Side-chain swaps in a minibinder for a Sphingobacterium regulator

The starting design was an 81-residue minibinder that laid two helices against its target, a helix-turn-helix transcriptional regulator from Sphingobacterium. All structures and outcomes here were computed, and none was confirmed by experiment.

Target sequence: MVQLSFTATYIINKIKFLRFVLGISAEQLSANISMSDSYISSVESMANKSQYPHAILIKIADVLGCTVRDFYPPDEILLENDGEYITKTIISLSNLEDVKKVLTGLIDDGYFSKSRAFEDITKYLHINGKPESTVVKKGLEWTIENGLLTMNDGKFIAG

Starting binder: LKEEIKEVREAKRILSSIFRILRPFFISLMRSLSAAGDDETLDKVDKAYSLLKKIYFSIFGLLTKLENALAAAAAAADDDN

Folding the sequences together gives this model.
């Protein structure tokens, strides 16, 4: 299993989370920072030790309309994990707990202020027709069970 | 060429700043329209927000390509001397 520093892993996960919430793919983000189409997905891969150099973080922050500081953990978490190397575990829509986090992020971002069909959600996350769609369906069931979304005529809405 | 590169970078900063301002405005507006039950207006605003995002990433991407082309031209000019 590949290992990275806690902070490098946190930054990769934060950027991946933010691109899901914005509804852009790894390829779209790669193109917007003038890298090969596979660059973002390569850094997001658990199979290598890649991480974002500082100059790339500046470019990503510009594209996403935020600051480099937004990618870093709060100071107390950073200090608690100083010098720690961990398994490079990257959020994945094949993991139910990660899907729950992404769906919560979409709710917080107002994506579900409008009623969304399942197909709309999978297209927004760029997983339409892929196995991850089954996991997202389970995540949506979780949101219903916990009162985060309601379902009417097969469409999902907050509140 | 250095001046043109500077202009493209400034345009990217301005575009990013506009997106940073407009995004939370659209999110807040969609929440308000949803709470008011104004589904017709909500649909129009959602479509406008989707279009805003598409245009933003397209224009930002084009400006990035232009910046890289100008930088390459500047480097070539220096090497030729």
């Amino acid at each position: 299993m590949v290992q990275l520093s806690f902070t490098a892993t946190y930054i990769i996960n934060k950027i991946k989370f933010l691109r899901f919430v914005l509804g852009i793919s790894a390829e779209q983000l790669s193109a917007n920072i003038s890298m090969s189409d596979s660059y973002i997905s390569s850094v997001e891969s658990m199979a290598n030790k890649s991480q974002y150099p500082h100059a790339i973080l500046i470019k990503i922050a510009d594209v996403l309309g935020c600051t480099v500081r937004d990618f870093y953990p709060p100071d107390e978490i950073l200090l608690e994990n100083d010098g720690e190397y961990i398994t490079k575990t990257i959020i994945s829509l094949s993991n139910l707990e990660d899907v729950k986090k992404v769906l919560t992020g979409l709710i917080d971002d107002g994506y579900f202020s409008k009623s969304r069909a399942f197909e709309d959600i999978t297209k927004y996350l760029h997983i339409n027709g892929k196995p991850e769609s089954t996991v997202v369906k389970k995540g949506l069931e979780w949101t219903i069970e916990n009162g985060l979304l309601t379902m009417n005529d097969g469409k999902f809405i907050a509140g | 060429l250095k001046e043109e590169i500077k202009e493209v970078r400034e345009a990217k900063r301005i575009l990013s700043s506009i997106f940073r301002i407009l995004r939370p405005f659209f999110i807040s507006l969609m929440r308000s329209l949803s709470a008011a039950g104004d589904d017709e207006t909500l649909d129009k605003v959602d479509k406008a927000y989707s279009l805003l995002k598409k245009i933003y990433f397209s224009i930002f991407g084009l400006l990035t390509k232009l910046e890289n082309a100008l930088a390459a031209a500047a480097a070539a000019a220096d090497d030729d001397n």

At one end of the interface, the binder's Tyr56, Phe57 and Phe60 gathered around target Val63, close to target Asp62. In the middle, binder Arg23 and Ile27 met target Asp109. At the other end, binder Asp43 and Asp46 paired with target Lys114. Each candidate was made from the best design so far, called the parent sequence, and compared with it.

Modeling suggested that, with lysine in place of Ser16 and glutamine in place of Ser34, the binder lost much of its affinity. On the first helix, the lysine traded serine's hydrogen bond to the backbone of target Asp62 for a salt bridge. The glutamine moved its hydrogen bond from the backbone of target Ser113 to that of Ala158. Those exchanges do not readily explain so large a drop.

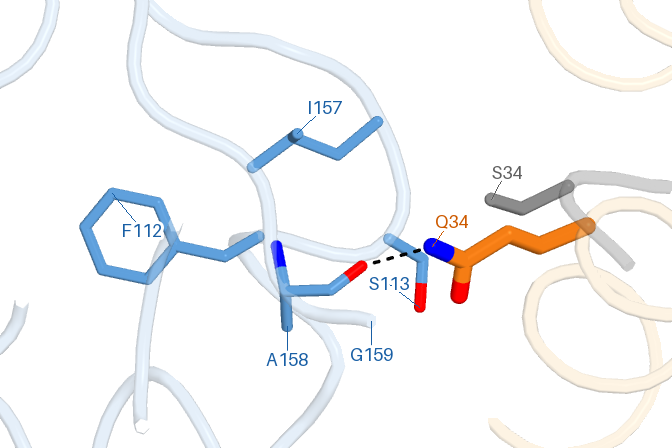
Glutamine in place of binder Ser34 near target Ser113 and Ala158, with the old side chain gray, the new one orange and target residues blue. Throughout, dashed lines are the polar contacts of just the one model drawn; only those that persist from model to model count as bonds in the text.

In terms of predicted binding, alanine in place of Arg23 with phenylalanine in place of Tyr49 was a step backward. Arg23 had rested on target Leu22 and formed a salt bridge with target Asp109, and alanine was too short for either. Position 49, on the second helix, lost only a faint contact with that aspartate.

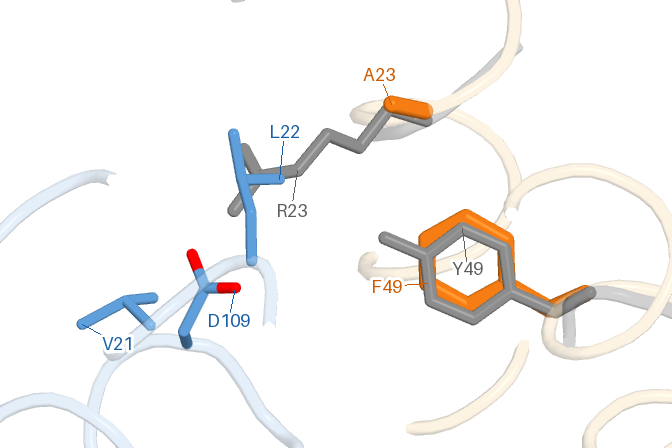
Alanine and phenylalanine in place of binder Arg23 and Tyr49, with target Leu22 and Asp109.

The next candidate had aspartate in place of Ser58 and tyrosine in place of Phe60, which helped binding in the model. Tyrosine kept the ring against target Asp62 and Val63, reached target Asn32, and added a hydrogen bond to Asp62, plausibly because its hydroxyl suits this partly polar patch. The aspartate only grazed target Gln28. Both swaps were carried forward.

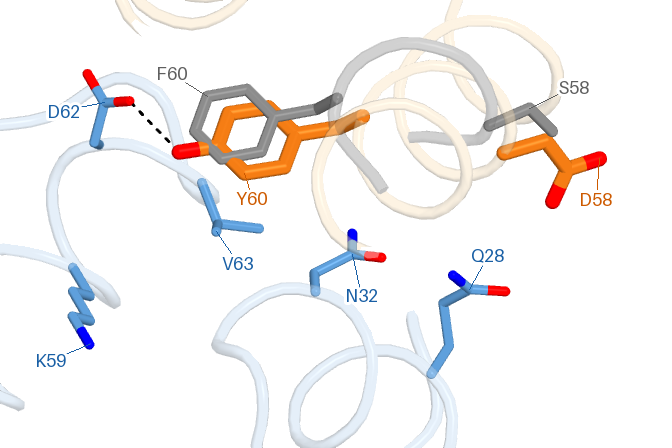
Aspartate and tyrosine in place of binder Ser58 and Phe60, with target Gln28, Asn32, Asp62 and Val63.

Relative to the new parent sequence, methionine in place of Phe19 and tyrosine in place of Phe57 made a far poorer predicted binder. Phe57 had nestled among target Leu22, Ile24, Gln28 and Val63. Tyrosine lost the Leu22 contact and the backbone hydrogen bonds to target Gln28 and Asn32, perhaps because a hydroxyl fits awkwardly in this greasy spot. Methionine gave up the faint contacts of Phe19.

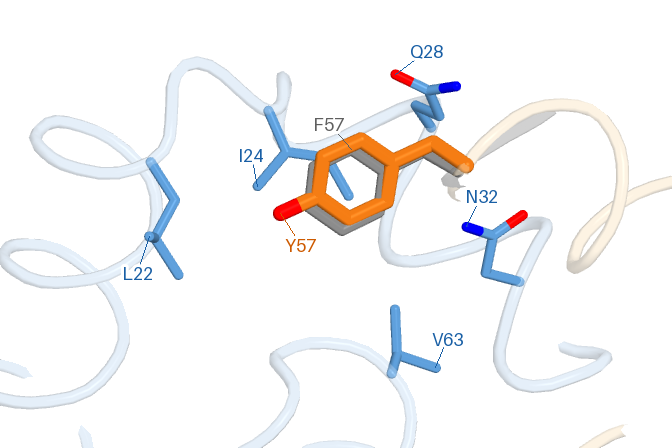
Tyrosine in place of binder Phe57, with target Leu22, Ile24, Gln28 and Val63.

With valine in place of Phe57 and aspartate in place of Thr64, computed affinity fell sharply. Valine still touched target Val63 but no longer reached Leu22 or Ile24, probably leaving that hydrophobic patch underfilled. The aspartate gained a salt bridge with target Lys59 while losing threonine's hydrogen bond to the backbone of target Asn32.

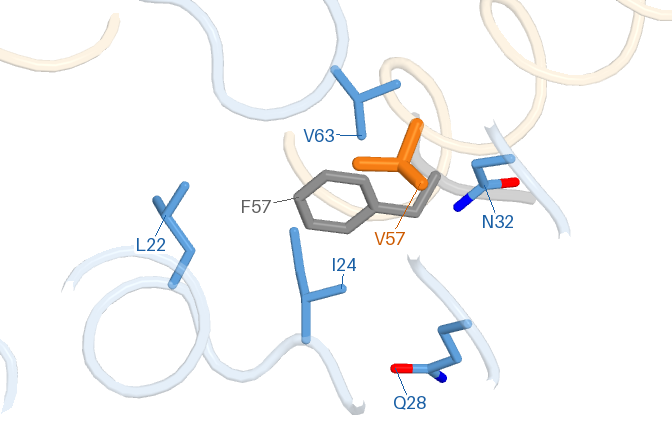
Valine in place of binder Phe57, with target Leu22, Ile24 and Val63.

Glutamine in place of Arg23, together with phenylalanine in place of Tyr49, was neither a gain nor a loss in predicted binding, and the parent sequence stayed. Glutamine only brushed target Leu22, and neither new residue held target Asp109. The salt bridge therefore seemed dispensable. Glutamine's length may explain why it fared better than alanine, although the two candidates had different parents.

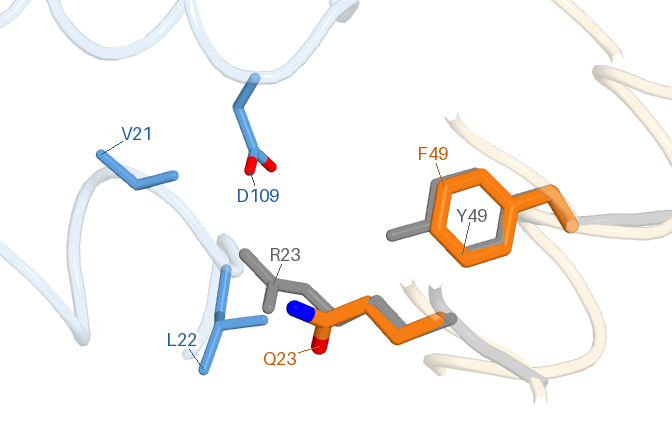
Glutamine and phenylalanine in place of binder Arg23 and Tyr49, with target Leu22 and Asp109.

Tyrosine in place of Met30 and histidine in place of Leu42 hurt modeled binding badly. The tyrosine pressed on target Gly110 and Ser113, which methionine had only skimmed, and histidine sat on Ser113 where leucine had met target Lys114. Binder Asp43 lost its salt bridge to that lysine, so the two rings may have crowded this loop.

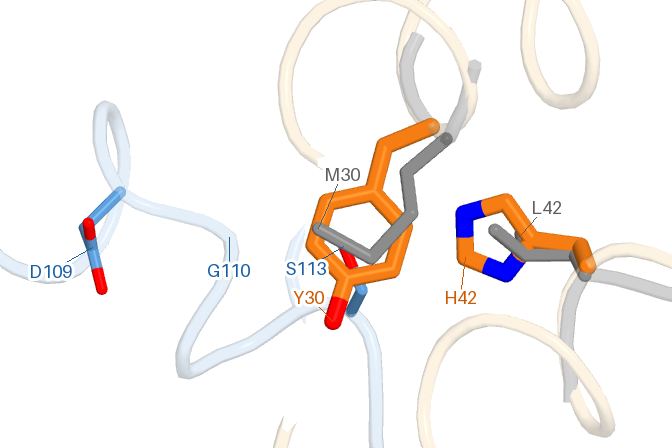
Tyrosine and histidine in place of binder Met30 and Leu42 near target Gly110 and Ser113, with the old binder laid onto the new pose.

Leucine in place of Phe26 and lysine in place of Arg31 gave a binder predicted to be about equivalent, and neither swap was kept. Position 26 had no steady contact with either residue. Lysine dropped the arginine's hydrogen bonds to the backbone of target Ile107 and Asp108, which suggested that they contributed little.

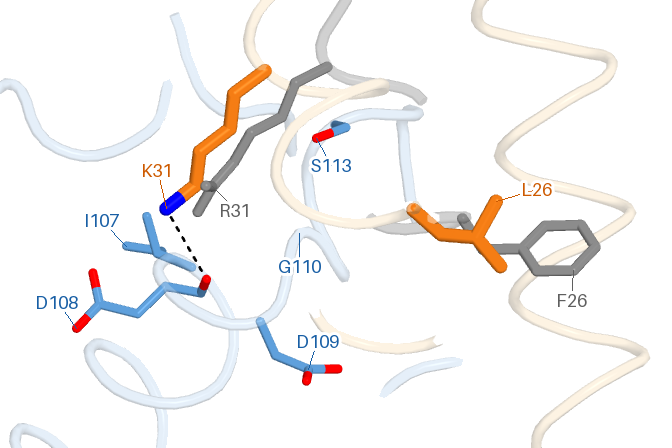
Leucine and lysine in place of binder Phe26 and Arg31, with target Ile107 and Asp108.

Modeling suggested that, with tyrosine in place of Arg31 and proline in place of Lys53, the binder lost a great deal of affinity. Tyrosine kept a hydrogen bond to the backbone of target Ile107, though not to Asp108. Proline lost the lysine's hydrogen bond to target Tyr124. Because it cannot donate a backbone hydrogen bond, it may also have distorted the second helix.

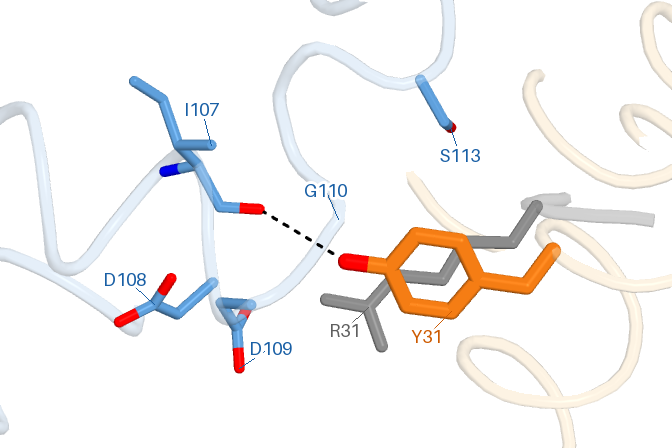
Tyrosine in place of binder Arg31, with target Ile107 and Asp108.

For predicted binding, asparagine in place of Ser16 with isoleucine in place of Phe57 was a long step backward. Asparagine kept only the backbone hydrogen bond among serine's contacts with target Asp62. Isoleucine held target Ile24 but lost Leu22, Gln28 and Val63. Hydrophobicity alone was apparently no substitute for the ring's breadth.

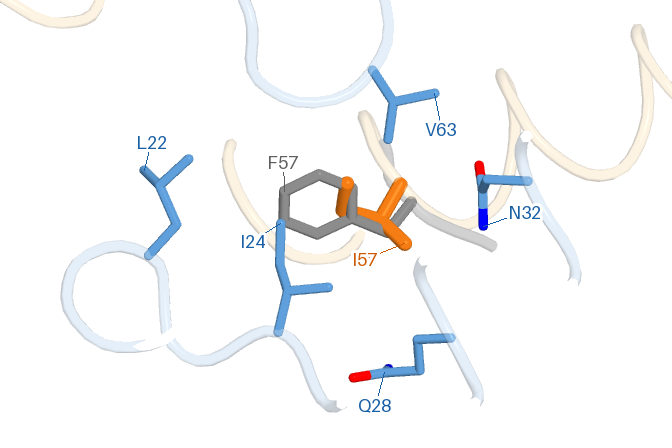
Isoleucine in place of binder Phe57, with target Leu22, Ile24, Gln28 and Val63.

Another candidate carried phenylalanine in place of Ile27 and glutamate in place of Asp43, which greatly hurt computed binding. Glutamate preserved the salt bridge with target Lys114. The ring spread beyond target Asp109 onto Gly110 and Tyr111, but binder Arg31 and Lys53 lost hydrogen bonds to target Asp108 and Tyr124, respectively. Its bulk may have pushed the neighboring contacts out of position.

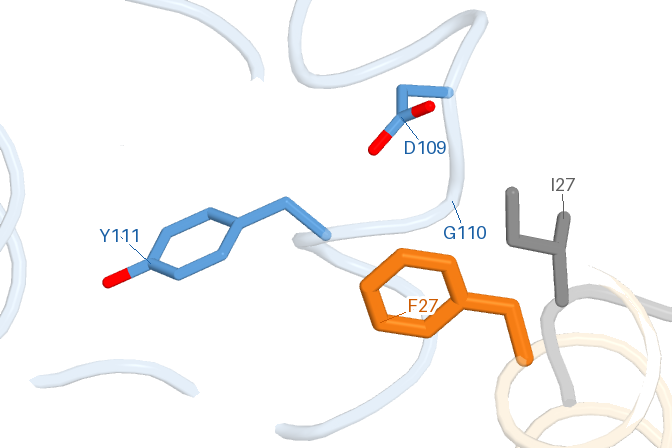
Phenylalanine in place of binder Ile27, with target Asp109, Gly110 and Tyr111.

Aspartate in place of Arg23 and tyrosine in place of Asp58 made a poorer predicted binder than the parent sequence. The new aspartate lost the salt bridge and put a negative charge in the vicinity of target Asp109, where repulsion was plausible. The tyrosine found no steady partner, giving up a light contact with target Gln28.

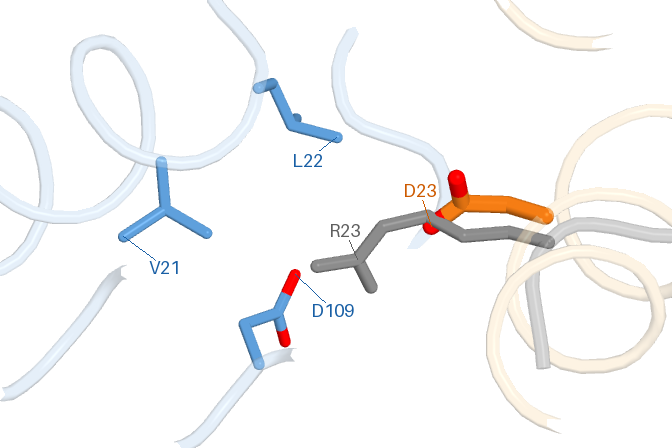
Aspartate in place of binder Arg23, with target Leu22 and Asp109.

With valine in place of Ile27 and phenylalanine in place of Arg31, the binder gained affinity in the model. The smaller valine still sat on target Asp109. Phenylalanine exchanged backbone hydrogen bonds for packing on target Asp108 and Gly110, and a glycine's exposed backbone can suit a flat ring. Binder Met30 also settled onto Gly110, and binder Tyr49 hydrogen-bonded to Asp109. The swaps could not be credited separately, and both joined the parent sequence.

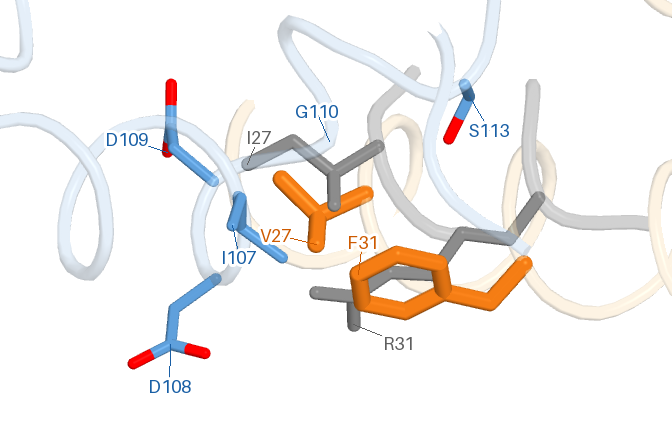
Valine and phenylalanine in place of binder Ile27 and Arg31, with target Asp108, Asp109 and Gly110.

Lysine in place of both Phe31 and Tyr60 was a step backward in predicted binding. Lys31 still touched target Gly110 and hydrogen-bonded to the backbone of target Asp108. Lys60 formed a salt bridge with target Asp62 but lost target Asn32. The new polar contacts apparently did not make up for two missing rings.

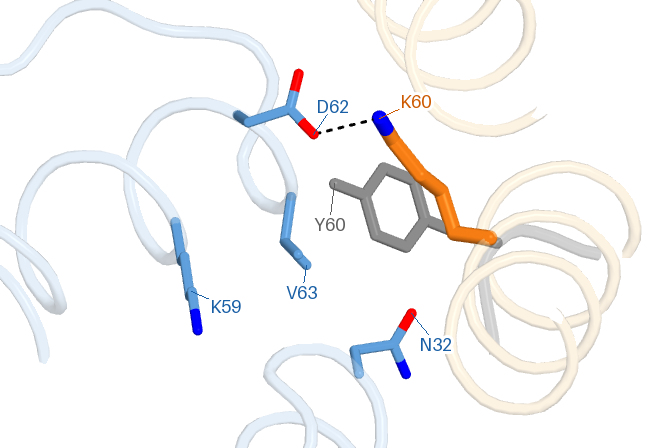
Lysine in place of binder Tyr60, with target Asn32, Asp62 and Val63.

Histidine in place of Tyr60 and asparagine in place of Thr64 hurt modeled binding. Asparagine added hydrogen bonds to target Ala31 and Ser34. Histidine stayed on target Asn32 and Val63 but lost Asp62, on which binder Ser16 also loosened its hold. The weaker grip on that aspartate may have outweighed the additions.

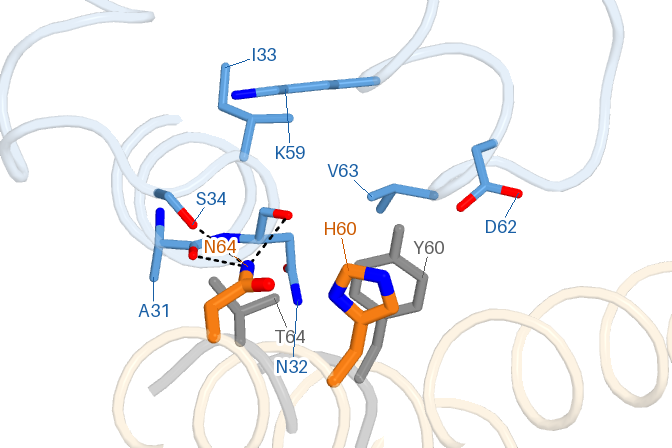
Histidine and asparagine in place of binder Tyr60 and Thr64, with target Ala31, Asn32, Ser34 and Asp62.

Relative to the parent sequence, tyrosine in place of Phe57 and threonine in place of Asp58 made a poorer predicted binder. This time the tyrosine hydrogen-bonded to the backbone of target Leu22, but it no longer lay against Leu22 or Val63. Threonine lost the hydrogen bond that Asp58 had by then formed with target Gln28. Either loss could have mattered.

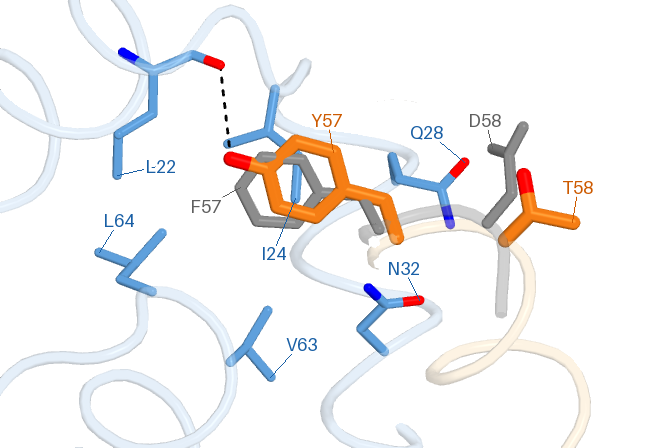
Tyrosine and threonine in place of binder Phe57 and Asp58, with target Leu22, Gln28 and Val63.

Modeling suggested that, with tyrosine in place of Phe31 and threonine in place of Ser50, the binder retained its affinity, so the parent sequence stood. The ring left target Asp108 but stayed on Gly110, reached Ser113 and Ala158, and hydrogen-bonded to the backbone of Ile107. Threonine lost only a faint contact with target Arg116. Tyrosine's tolerance here pointed to proline as the likelier cause of the earlier drop.

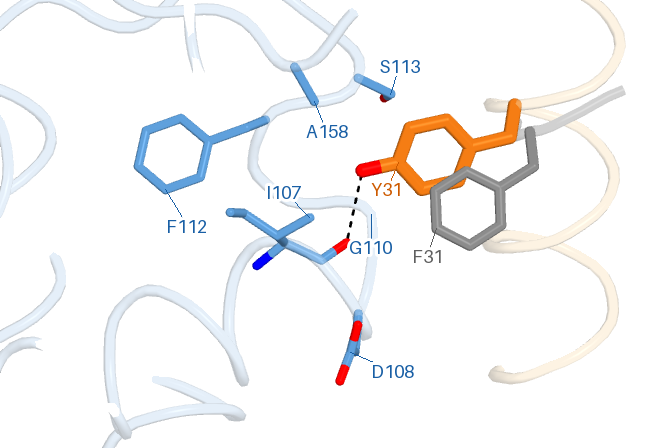
Tyrosine in place of binder Phe31, with target Ile107, Gly110, Ser113 and Ala158.

In terms of predicted binding, glutamate in place of Arg23 with phenylalanine in place of Tyr60 was a large step backward. Glutamate replaced the salt bridge with a like charge close to target Asp109. Phenylalanine lost the hydrogen bond to target Asp62 and the contact with target Asn32. Repulsion and the missing hydroxyl may both have contributed.

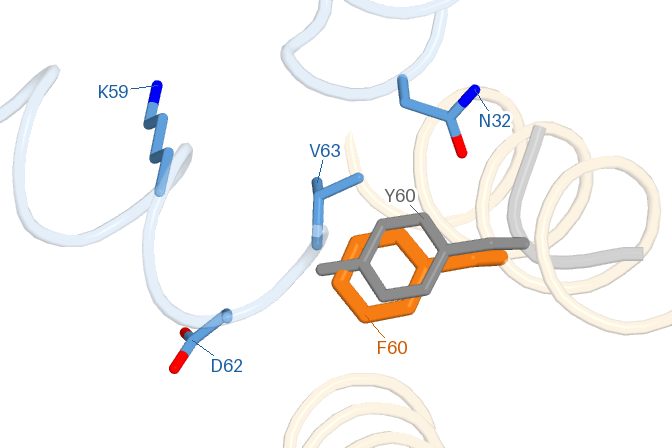
Phenylalanine in place of binder Tyr60, with target Asn32, Asp62 and Val63.

The best design overall carried Val27, Phe31, Asp58 and Tyr60. It was predicted to bind far better than the starting design, with a confidently modeled interface.

Final binder: LKEEIKEVREAKRILSSIFRILRPFFVSLMFSLSAAGDDETLDKVDKAYSLLKKIYFDIYGLLTKLENALAAAAAAADDDN

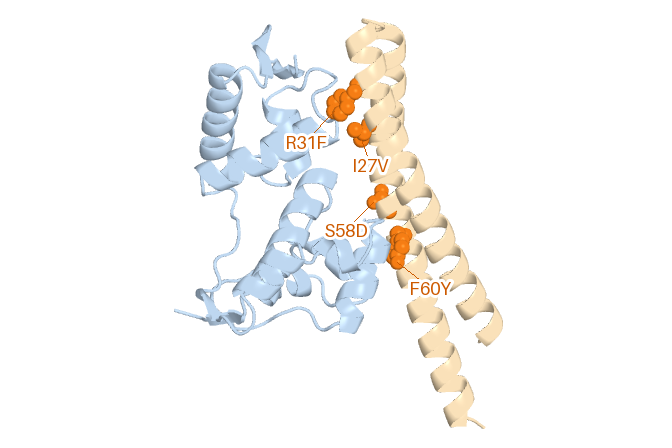
The final complex, with the target pale blue, the binder pale orange and the side chains that differ from the start as orange spheres.

For this target, the predictions favor phenylalanine at binder position 57, against the target's Leu22, Ile24 and Val63. Beside it they favor tyrosine at 60, which both packs and hydrogen-bonds to target Asp62, with Ser16 and Tyr56 holding the same stretch and Asp58 and Thr64 reaching target Gln28 and Asn32. Along target Asp108 to Gly110, they favor a small hydrophobic residue at binder position 27 and an aromatic ring at 31. Binder position 23 takes arginine or glutamine, and the acids at 43 and 46 complement target Lys114 and Arg116.

The predictions argue against tyrosine or a branched aliphatic residue at binder position 57, an acid at 23, larger side chains at 16, rings at 27, 30 or 42, and proline at 53. Because swaps came in pairs, these preferences are inferences, firmest at position 57, where every candidate that replaced the phenylalanine lost predicted affinity.